User: The target is a DUF5055 domain-containing protein from Catenibacterium: MEKTNSTTIKFAYEGKNYELGYTREIVGKMVGEGFEIEKAAKNPLDAIYELFINSFEMNHQDTDIDTREKILKNLGNKEHLFAVLVEMFSEPIEFLGEPEKNAIEWTV
The starting antibody Fv: VH: EVQLVQSGAEVKKPGESLKISCKGSGYNFKYYFIGWVRQMPGKGLEWMGIIFPIISYPRYSPSFQGQVTISADKSISTAYLQWSSLKASDTAMYYCARGELIALSLDFWGQGTLVTVSS VL: DIVMTQSPDSLAVSLGERATINCKSSQSLYQSLMDKNALAWYQQKPGQPPKLLIYWGSTRASGVPDRFSGSGSGTDFTLTISSLQAEDVAVYYCQQTFNSTLTFGQGTKVEIK

Co-folded model of the target and the binder:
């Protein structure tokens, strides 16, 4: 059974259906190129563009930058969009976080 | 509907530790900043810092960097402001407030927590 | 840091008359992506927490009476109370919301003359 992807953003624009999201590979590439998720708290507007543009790489690599920017301009509710993008970016790497309850103990 | 409820007033002595809380309800807590604002008696508003709960990343005003710790536990929709060693000059009203991520304006405020530090 | 300077420090206005509060920033608050100025205004009545009045320079927050208006752009901003009411006695603060350092102005106390 394939693991279902986490949260995605779905919409239609100019006759095409879009499903935006992140994979571990995309997150890893963004971090490797210098993206820091902490930028979302420091400089939200700088972060929203990078997060949004790269969310197309999951399913829509062939959508050009000009089209991605036009979609960003026309999507409503940008406060919610940004919050969801930050959450979606964080989901592929949540397994690296500390357990909140009942940590599994281990030894060498 | 949106509410921020802060922990009650505190009377402390210099050198004691303190952690006050701000619990959000009526909205999706992790999607908003929580900011902390100090108001000393008879004075204006001072921004202390802000936290984005999804990434647990605090950002401090230079005046407060290293003086307090801002944290959040999104599982219980709660933000915290914490001192390891209180000073008499920490006597003030402390507000928490919610902020939208792009607008950054503080649209809902807690009732305030009065902290009194005296010997 | 973006420094926010309000004027005057205090203001006495007769009931029903116009109150004008000015706020100046040390740099432009224009956000080109949003095509808006990142400036908020707050009201704090005695013994109460602050309340958001205006954000994005001129957008009135929900439930705020239309006698409150925000104007200006770039570095110079104004809060106007078109017809002062008794319940408007408060301290008013501007705040830059351009970046997450969120600097407040020093406040302007409004009283009834």
């Amino acid at each position: 059974m394939e693991k279902t992807n986490s949260t995605t953003i779905k919409f239609a624009y100019e006759g095409k259906n879009y499903e935006l999201g992140y994979t571990r590979e995309i997150v890893g590439k963004m971090v490797g190129e210098g993206f820091e998720i902490e930028k979302a708290a420091k400089n939200p507007l700088d972060a929203i563009y990078e997060l949004f543009i790269n969310s197309f790489e999951m399913n829509h690599q062939d959508t050009d930058i000009d089209t991605r920017e036009k979609i960003l301009k026309n999507l409503g509710n940008k406060e919610h969009l940004f919050a969801v993008l930050v959450e979606m970016f964080s989901e592929p790497i949540e397994f690296l976080g500390e357990p909140e309850k009942n940590a599994i103990e281990w030894t060498v | 509907e949106v509410q921020l409820v802060q922990s009650g007033a505190e009377v402390k002595k210099p050198g004691e530790s303190l952690k006050i809380s701000c619990k959000g309800s009526g909205y999706n807590f992790k999607y908003y900043f929580i900011g902390w604002v100090r108001q000393m008696p008879g004075k204006g508003l001072e921004w202390m810092g802000i936290i984005f709960p999804i990434i647990s990343y605090p950002r401090y005003s230079p005046s407060f960097q290293g003086q307090v710790t801002i944290s959040a536990d999104k599982s219980i929709s709660t933000a915290y402001l914490q001192w390891s060693s209180l000073k008499a000059s920490d006597t003030a009203m402390y507000y928490c407030a919610r902020g939208e991520l792009i607008a950054l304006s503080l649209d809902f405020w807690g009732q305030g927590t009065l902290v009194t530090v005296s010997s | 840091d973006i420094v926010m300077t309000q004027s005057p420090d205090s203001l006495a206005v007769s009931l029903g008359e116009r109150a004008t509060i000015n706020c100046k920033s040390s740099q432009s608050l224009y956000q080109s992506l949003m095509d808006k100025n990142a400036l908020a205004w707050y009201q704090q009545k005695p013994g109460q927490p602050p309340k958001l009045l205006i954000y994005w320079g001129s957008t009135r927050a929900s439930g705020v009476p239309d006698r409150f208006s925000g104007s200006g752009s770039g570095t110079d901003f104004t809060l106007t109370i078109s017809s002062l009411q008794a319940e408007d006695v408060a301290v008013y603060y501007c705040q830059q919301t351009f970046n997450s350092t969120l600097t407040f102005g020093q406040g302007t106390k409004v009283e009834i003359k």
Where is the site?

Reply: It spans two largely helical stretches of the target, Ile37 to Ile48 and Lys78 to Glu87. Antibody residues are marked HC (heavy chain) or LC (light chain) and numbered sequentially along each. Every structure and outcome here is computed, not measured. Each trial mutates the parent, the best design so far.

User: HC Ile102, in CDR-H3, touches target Leu45, Lys78, Glu79 and Phe82, and its backbone hydrogen-bonds to Glu79. Is Ile102Tyr deleterious?

Reply: Yes, severely so in the prediction. No reliable bound arrangement emerges, perhaps because the ring is too bulky for this largely hydrophobic spot.

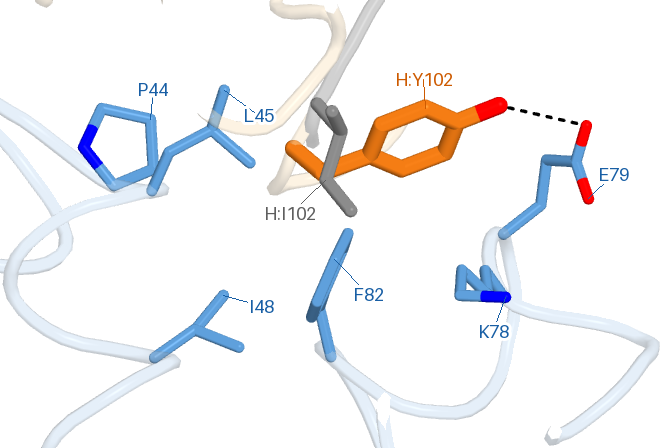
HC Ile102Tyr, old side chain gray and new orange, with target residues including Leu45, Glu79 and Phe82 in blue. The close-ups each come from a single predicted structure, whose polar contacts are dashed; only those that persist from model to model count as bonds in the text.

User: Is HC Ile102Leu, at the same spot, an improvement?

Reply: No, it is predicted to be on par. Leucine keeps those contacts and adds target Pro44 and Ile48. Either aliphatic shape apparently suffices, and the parent keeps isoleucine.

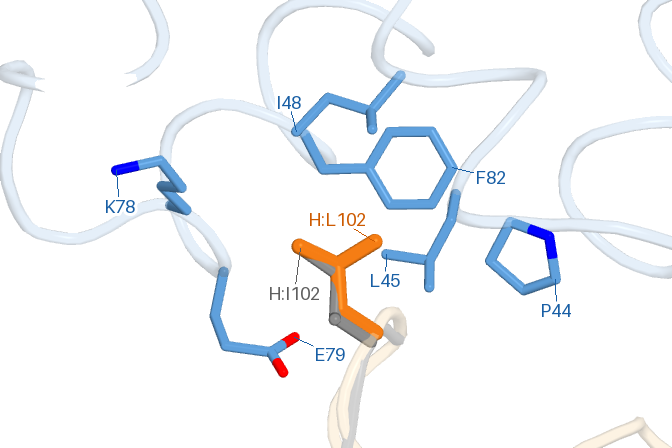
HC Ile102Leu with target Pro44, Leu45, Ile48 and Phe82.

User: HC Tyr57, in CDR-H2, lies against target Glu38, Ala41 and Lys42. Is Tyr57Phe an upgrade?

Reply: More of a sidegrade, as modelled. Phenylalanine touches only Glu38, so the hydroxyl and the other contacts seem to add little. Tyrosine stays.

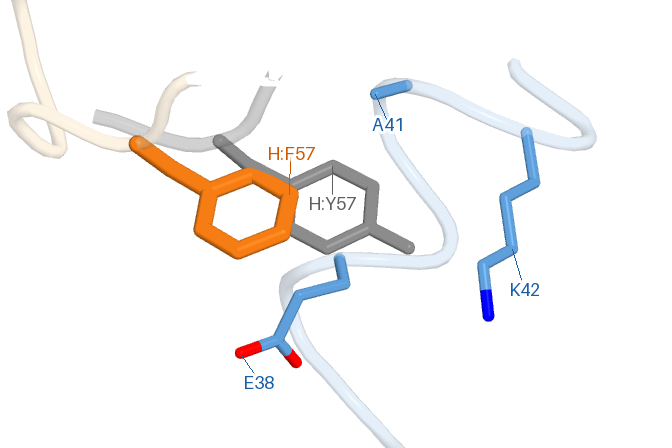
HC Tyr57Phe with target Glu38, Ala41 and Lys42.

User: HC Ile54, also in CDR-H2, rests on target Val86 and Glu87. Predict the consequence of Ile54His.

Reply: Probably weaker engagement. Histidine touches both, but HC Tyr31 stops packing against Glu87. A flat, polar ring may suit Val86 less well.

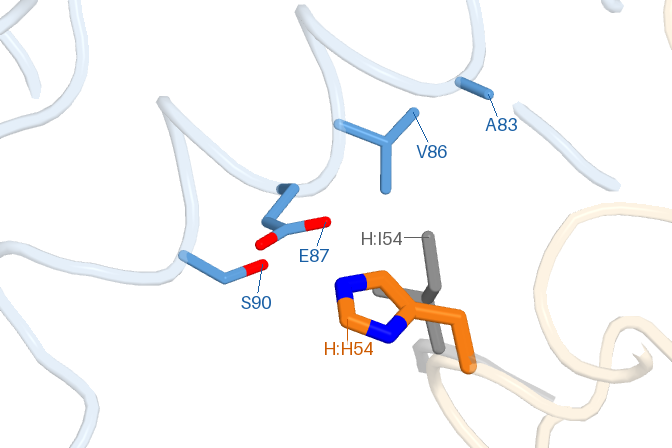
HC Ile54His with target Val86 and Glu87.

User: HC Leu101, in CDR-H3, contacts target Phe82 and Ala83, with a backbone hydrogen bond to Glu79. Will Leu101Arg bind worse?

Reply: Yes, far worse by prediction, with no credible placement on the target. Despite the nearby Glu79, a long, charged side chain probably fits this nonpolar patch poorly.

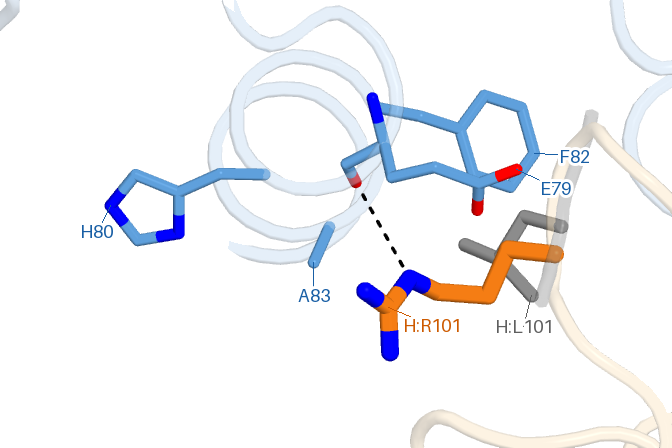
HC Leu101Arg with target Glu79, Phe82 and Ala83.

User: HC Ile55, in CDR-H2, touches only target Ile37. Does Ile55Ser improve affinity?

Reply: No, predicted affinity drops sharply, and the complex cannot be modelled with confidence. Small, polar serine presumably cannot replace the hydrophobic contact with Ile37.

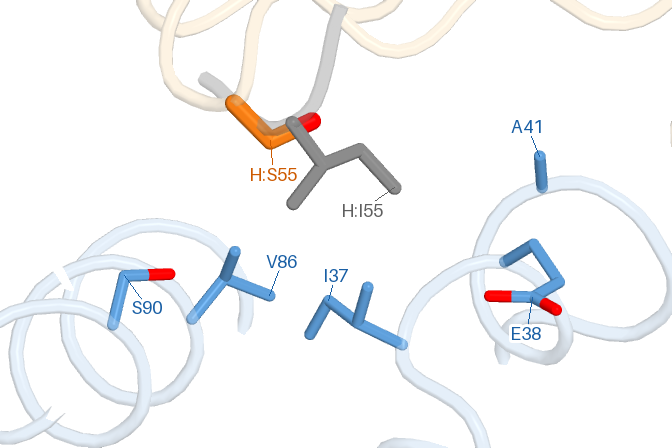
HC Ile55Ser with target Ile37, Ala41 and Val86.

User: Back to HC Ile54, on target Val86 and Glu87. Is Ile54Leu deleterious?

Reply: No, it is predicted to be advantageous, and it enters the parent. The partners are unchanged, so contacts alone don't explain the gain. Leucine branches farther from the backbone and may sit more comfortably.

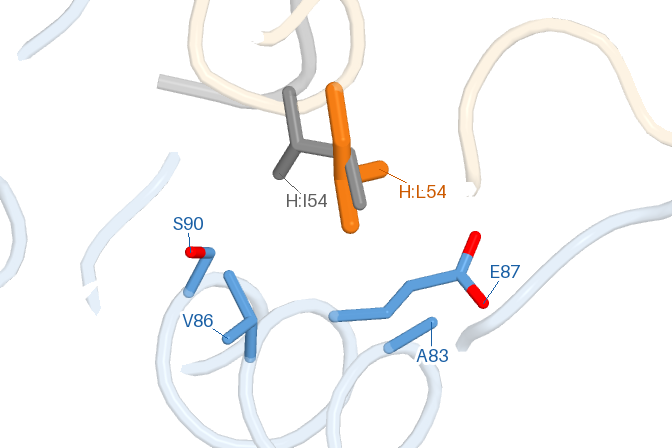
HC Ile54Leu with target Val86 and Glu87.

User: HC Tyr31, in CDR-H1, now covers target His80, Ala83, Val84 and Glu87, hydrogen-bonding to the last. Is Tyr31His an improvement over the parent?

Reply: No, it computes as level, so tyrosine remains. Histidine keeps only the Ala83 contact and the hydrogen bond, while LC Gln31 loses target Leu45. That bond may matter more than broad coverage.

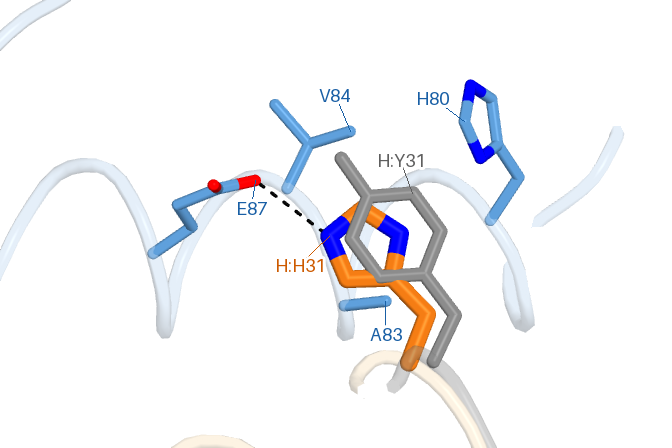
HC Tyr31His with target His80, Ala83, Val84 and Glu87.

User: HC Glu100, in CDR-H3, touches target Glu79, putting two negative charges close together. Is Glu100Pro an upgrade?

Reply: No, a predicted downgrade. Proline still touches Glu79 and removes the like charge, but HC Arg59 loses target Ala41. Proline's rigid backbone may distort the loop.

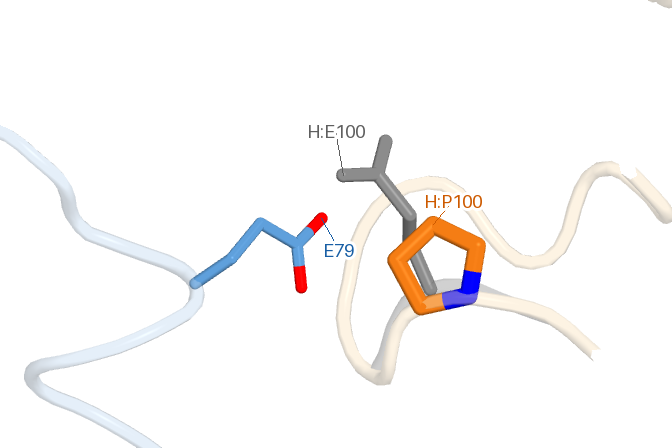
HC Glu100Pro with target Glu79.

User: LC Ser100, in CDR-L3, hydrogen-bonds to the backbone of target Ala41. What does Ser100Thr do to engagement?

Reply: It probably strengthens it. Threonine keeps the bond and also meets target Pro44, likely through its extra methyl group. The parent now carries this mutation and HC Ile54Leu.

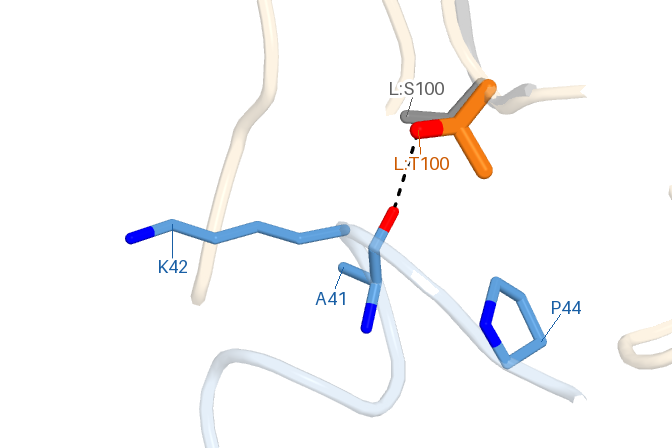
LC Ser100Thr with target Ala41, Lys42 and Pro44.

User: In this parent, HC Glu100 still sits against target Glu79. Will Glu100Pro bind worse here?

Reply: Yes, the prediction is much worse. Proline retains Glu79, but HC Arg59 again loses target Ala41, and LC Met34 loses target Leu45. A constrained loop may shift the wider interface.

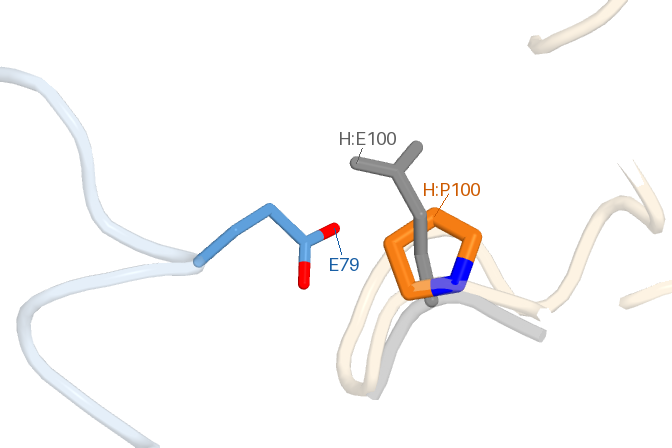
HC Glu100Pro on the updated parent, with target Glu79.

User: HC Leu54 contacts target Val86 and Glu87. Does Leu54Val raise affinity?

Reply: No, computed affinity falls steeply. Valine keeps both partners, but its surroundings shift. HC Phe52 replaces HC Phe33 on target Ala41, HC Tyr57 loses target Lys42, and HC Ile102 regains target Leu45. Valine may be too short to seat the loop as leucine does.

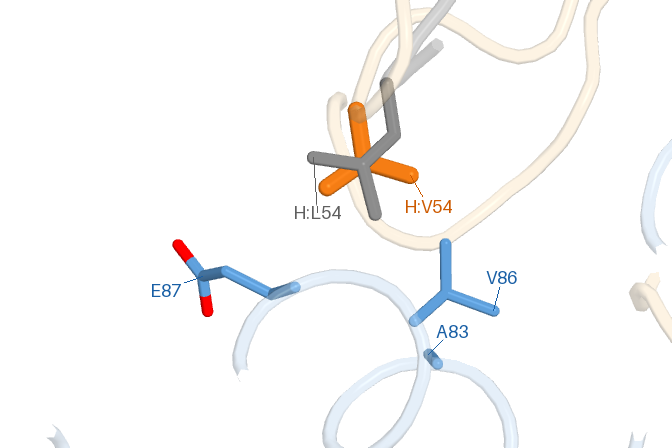
HC Leu54Val with target Ala83, Val86 and Glu87.

User: HC Tyr31 still spans target His80, Ala83, Val84 and Glu87. Is Tyr31His deleterious in the current parent?

Reply: No, it is predicted to be neutral and is not adopted. Histidine again touches Ala83 and hydrogen-bonds to Glu87, suggesting a smaller ring can do the job.

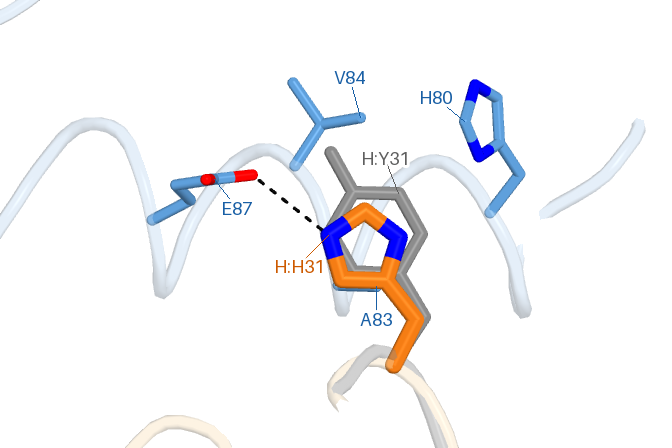
HC Tyr31His on the updated parent, with target Ala83 and Glu87.

User: Is HC Glu100His, beside target Glu79, an improvement?

Reply: No, the two are modelled as comparable, and glutamate stays. Histidine keeps the contact without the like charge. The repulsion thus seems to cost little, and proline's penalty more likely comes from its backbone.

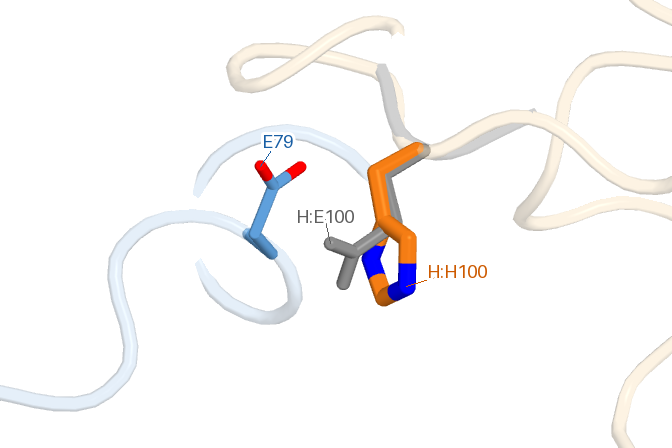
HC Glu100His with target Glu79.

User: HC Leu101 holds target Phe82 and Ala83 and bonds to Glu79. Is Leu101Tyr an upgrade?

Reply: No, a large predicted downgrade. Tyrosine keeps all three, but neighbors rearrange. HC Phe52 trades target Val86 for Ala41, HC Phe33 and Tyr57 lose contacts, and HC Ile102 and LC Met34 gain others. The larger ring may push the antibody out of position.

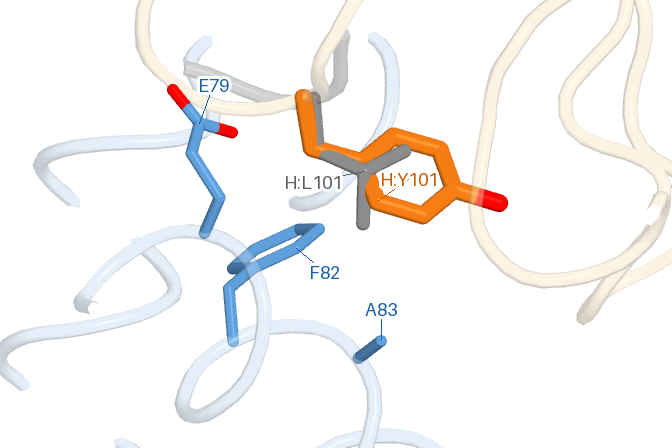
HC Leu101Tyr with target Glu79, Phe82 and Ala83.

User: LC Thr100 bonds to target Ala41's backbone and touches Pro44. What do you expect from Thr100Leu?

Reply: Probably much weaker engagement. Leucine loses both interactions and touches target Lys42 instead. Unlike serine and threonine, it has no hydroxyl for the backbone bond, which likely explains the loss.

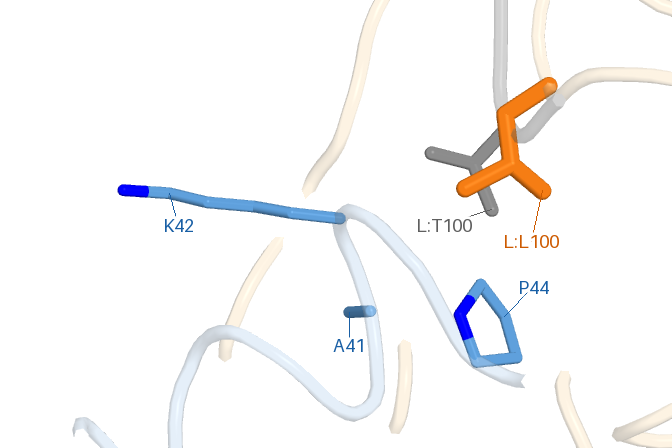
LC Thr100Leu with target Ala41, Lys42 and Pro44.

User: Returning to HC Leu101, on target Glu79, Phe82 and Ala83, will Leu101Ile bind worse?

Reply: Yes, it is expected to bind far worse. Isoleucine keeps the Glu79 bond and Phe82 but loses Ala83, while HC Ile102 regains target Leu45. Since arginine and tyrosine also fare badly, leucine's particular shape seems to matter beyond hydrophobicity.

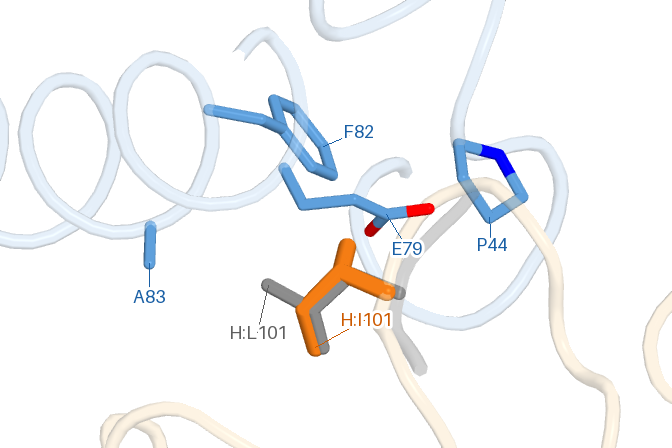
HC Leu101Ile with target Glu79, Phe82 and Ala83.

User: Which design is best overall?

Reply: HC Ile54Leu + LC Ser100Thr is predicted to bind far better than the start, with moderate confidence in its modelled interface.
Its sequence: VH: EVQLVQSGAEVKKPGESLKISCKGSGYNFKYYFIGWVRQMPGKGLEWMGIIFPLISYPRYSPSFQGQVTISADKSISTAYLQWSSLKASDTAMYYCARGELIALSLDFWGQGTLVTVSS VL: DIVMTQSPDSLAVSLGERATINCKSSQSLYQSLMDKNALAWYQQKPGQPPKLLIYWGSTRASGVPDRFSGSGSGTDFTLTISSLQAEDVAVYYCQQTFNTTLTFGQGTKVEIK

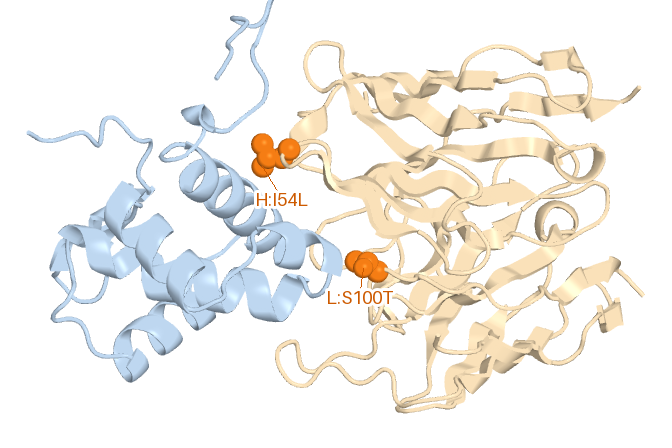
The final complex, target pale blue and antibody pale orange, with the mutated side chains as orange spheres.

User: What does this target want from a binder?

Reply: The predictions favor closely fitted aliphatic side chains: leucine at HC 101 against target Phe82 and Ala83, isoleucine or leucine at HC 102 by Phe82, leucine at HC 54 on Val86, and isoleucine at HC 55 on Ile37. At LC 100 they favor a small hydroxyl residue bonding to target Ala41's backbone, with threonine also reaching Pro44.

The backbone bonds from HC 101 to 103 to target Glu79, and HC Lys30's salt bridge to target Glu87, persist from start to finish, though no trial isolates them. There is latitude for histidine at HC 31 or 100 and phenylalanine at HC 57.

The predictions argue against tyrosine at HC 101 or 102, arginine or isoleucine at HC 101, histidine or valine at HC 54, serine at HC 55, proline at HC 100, and leucine at LC 100.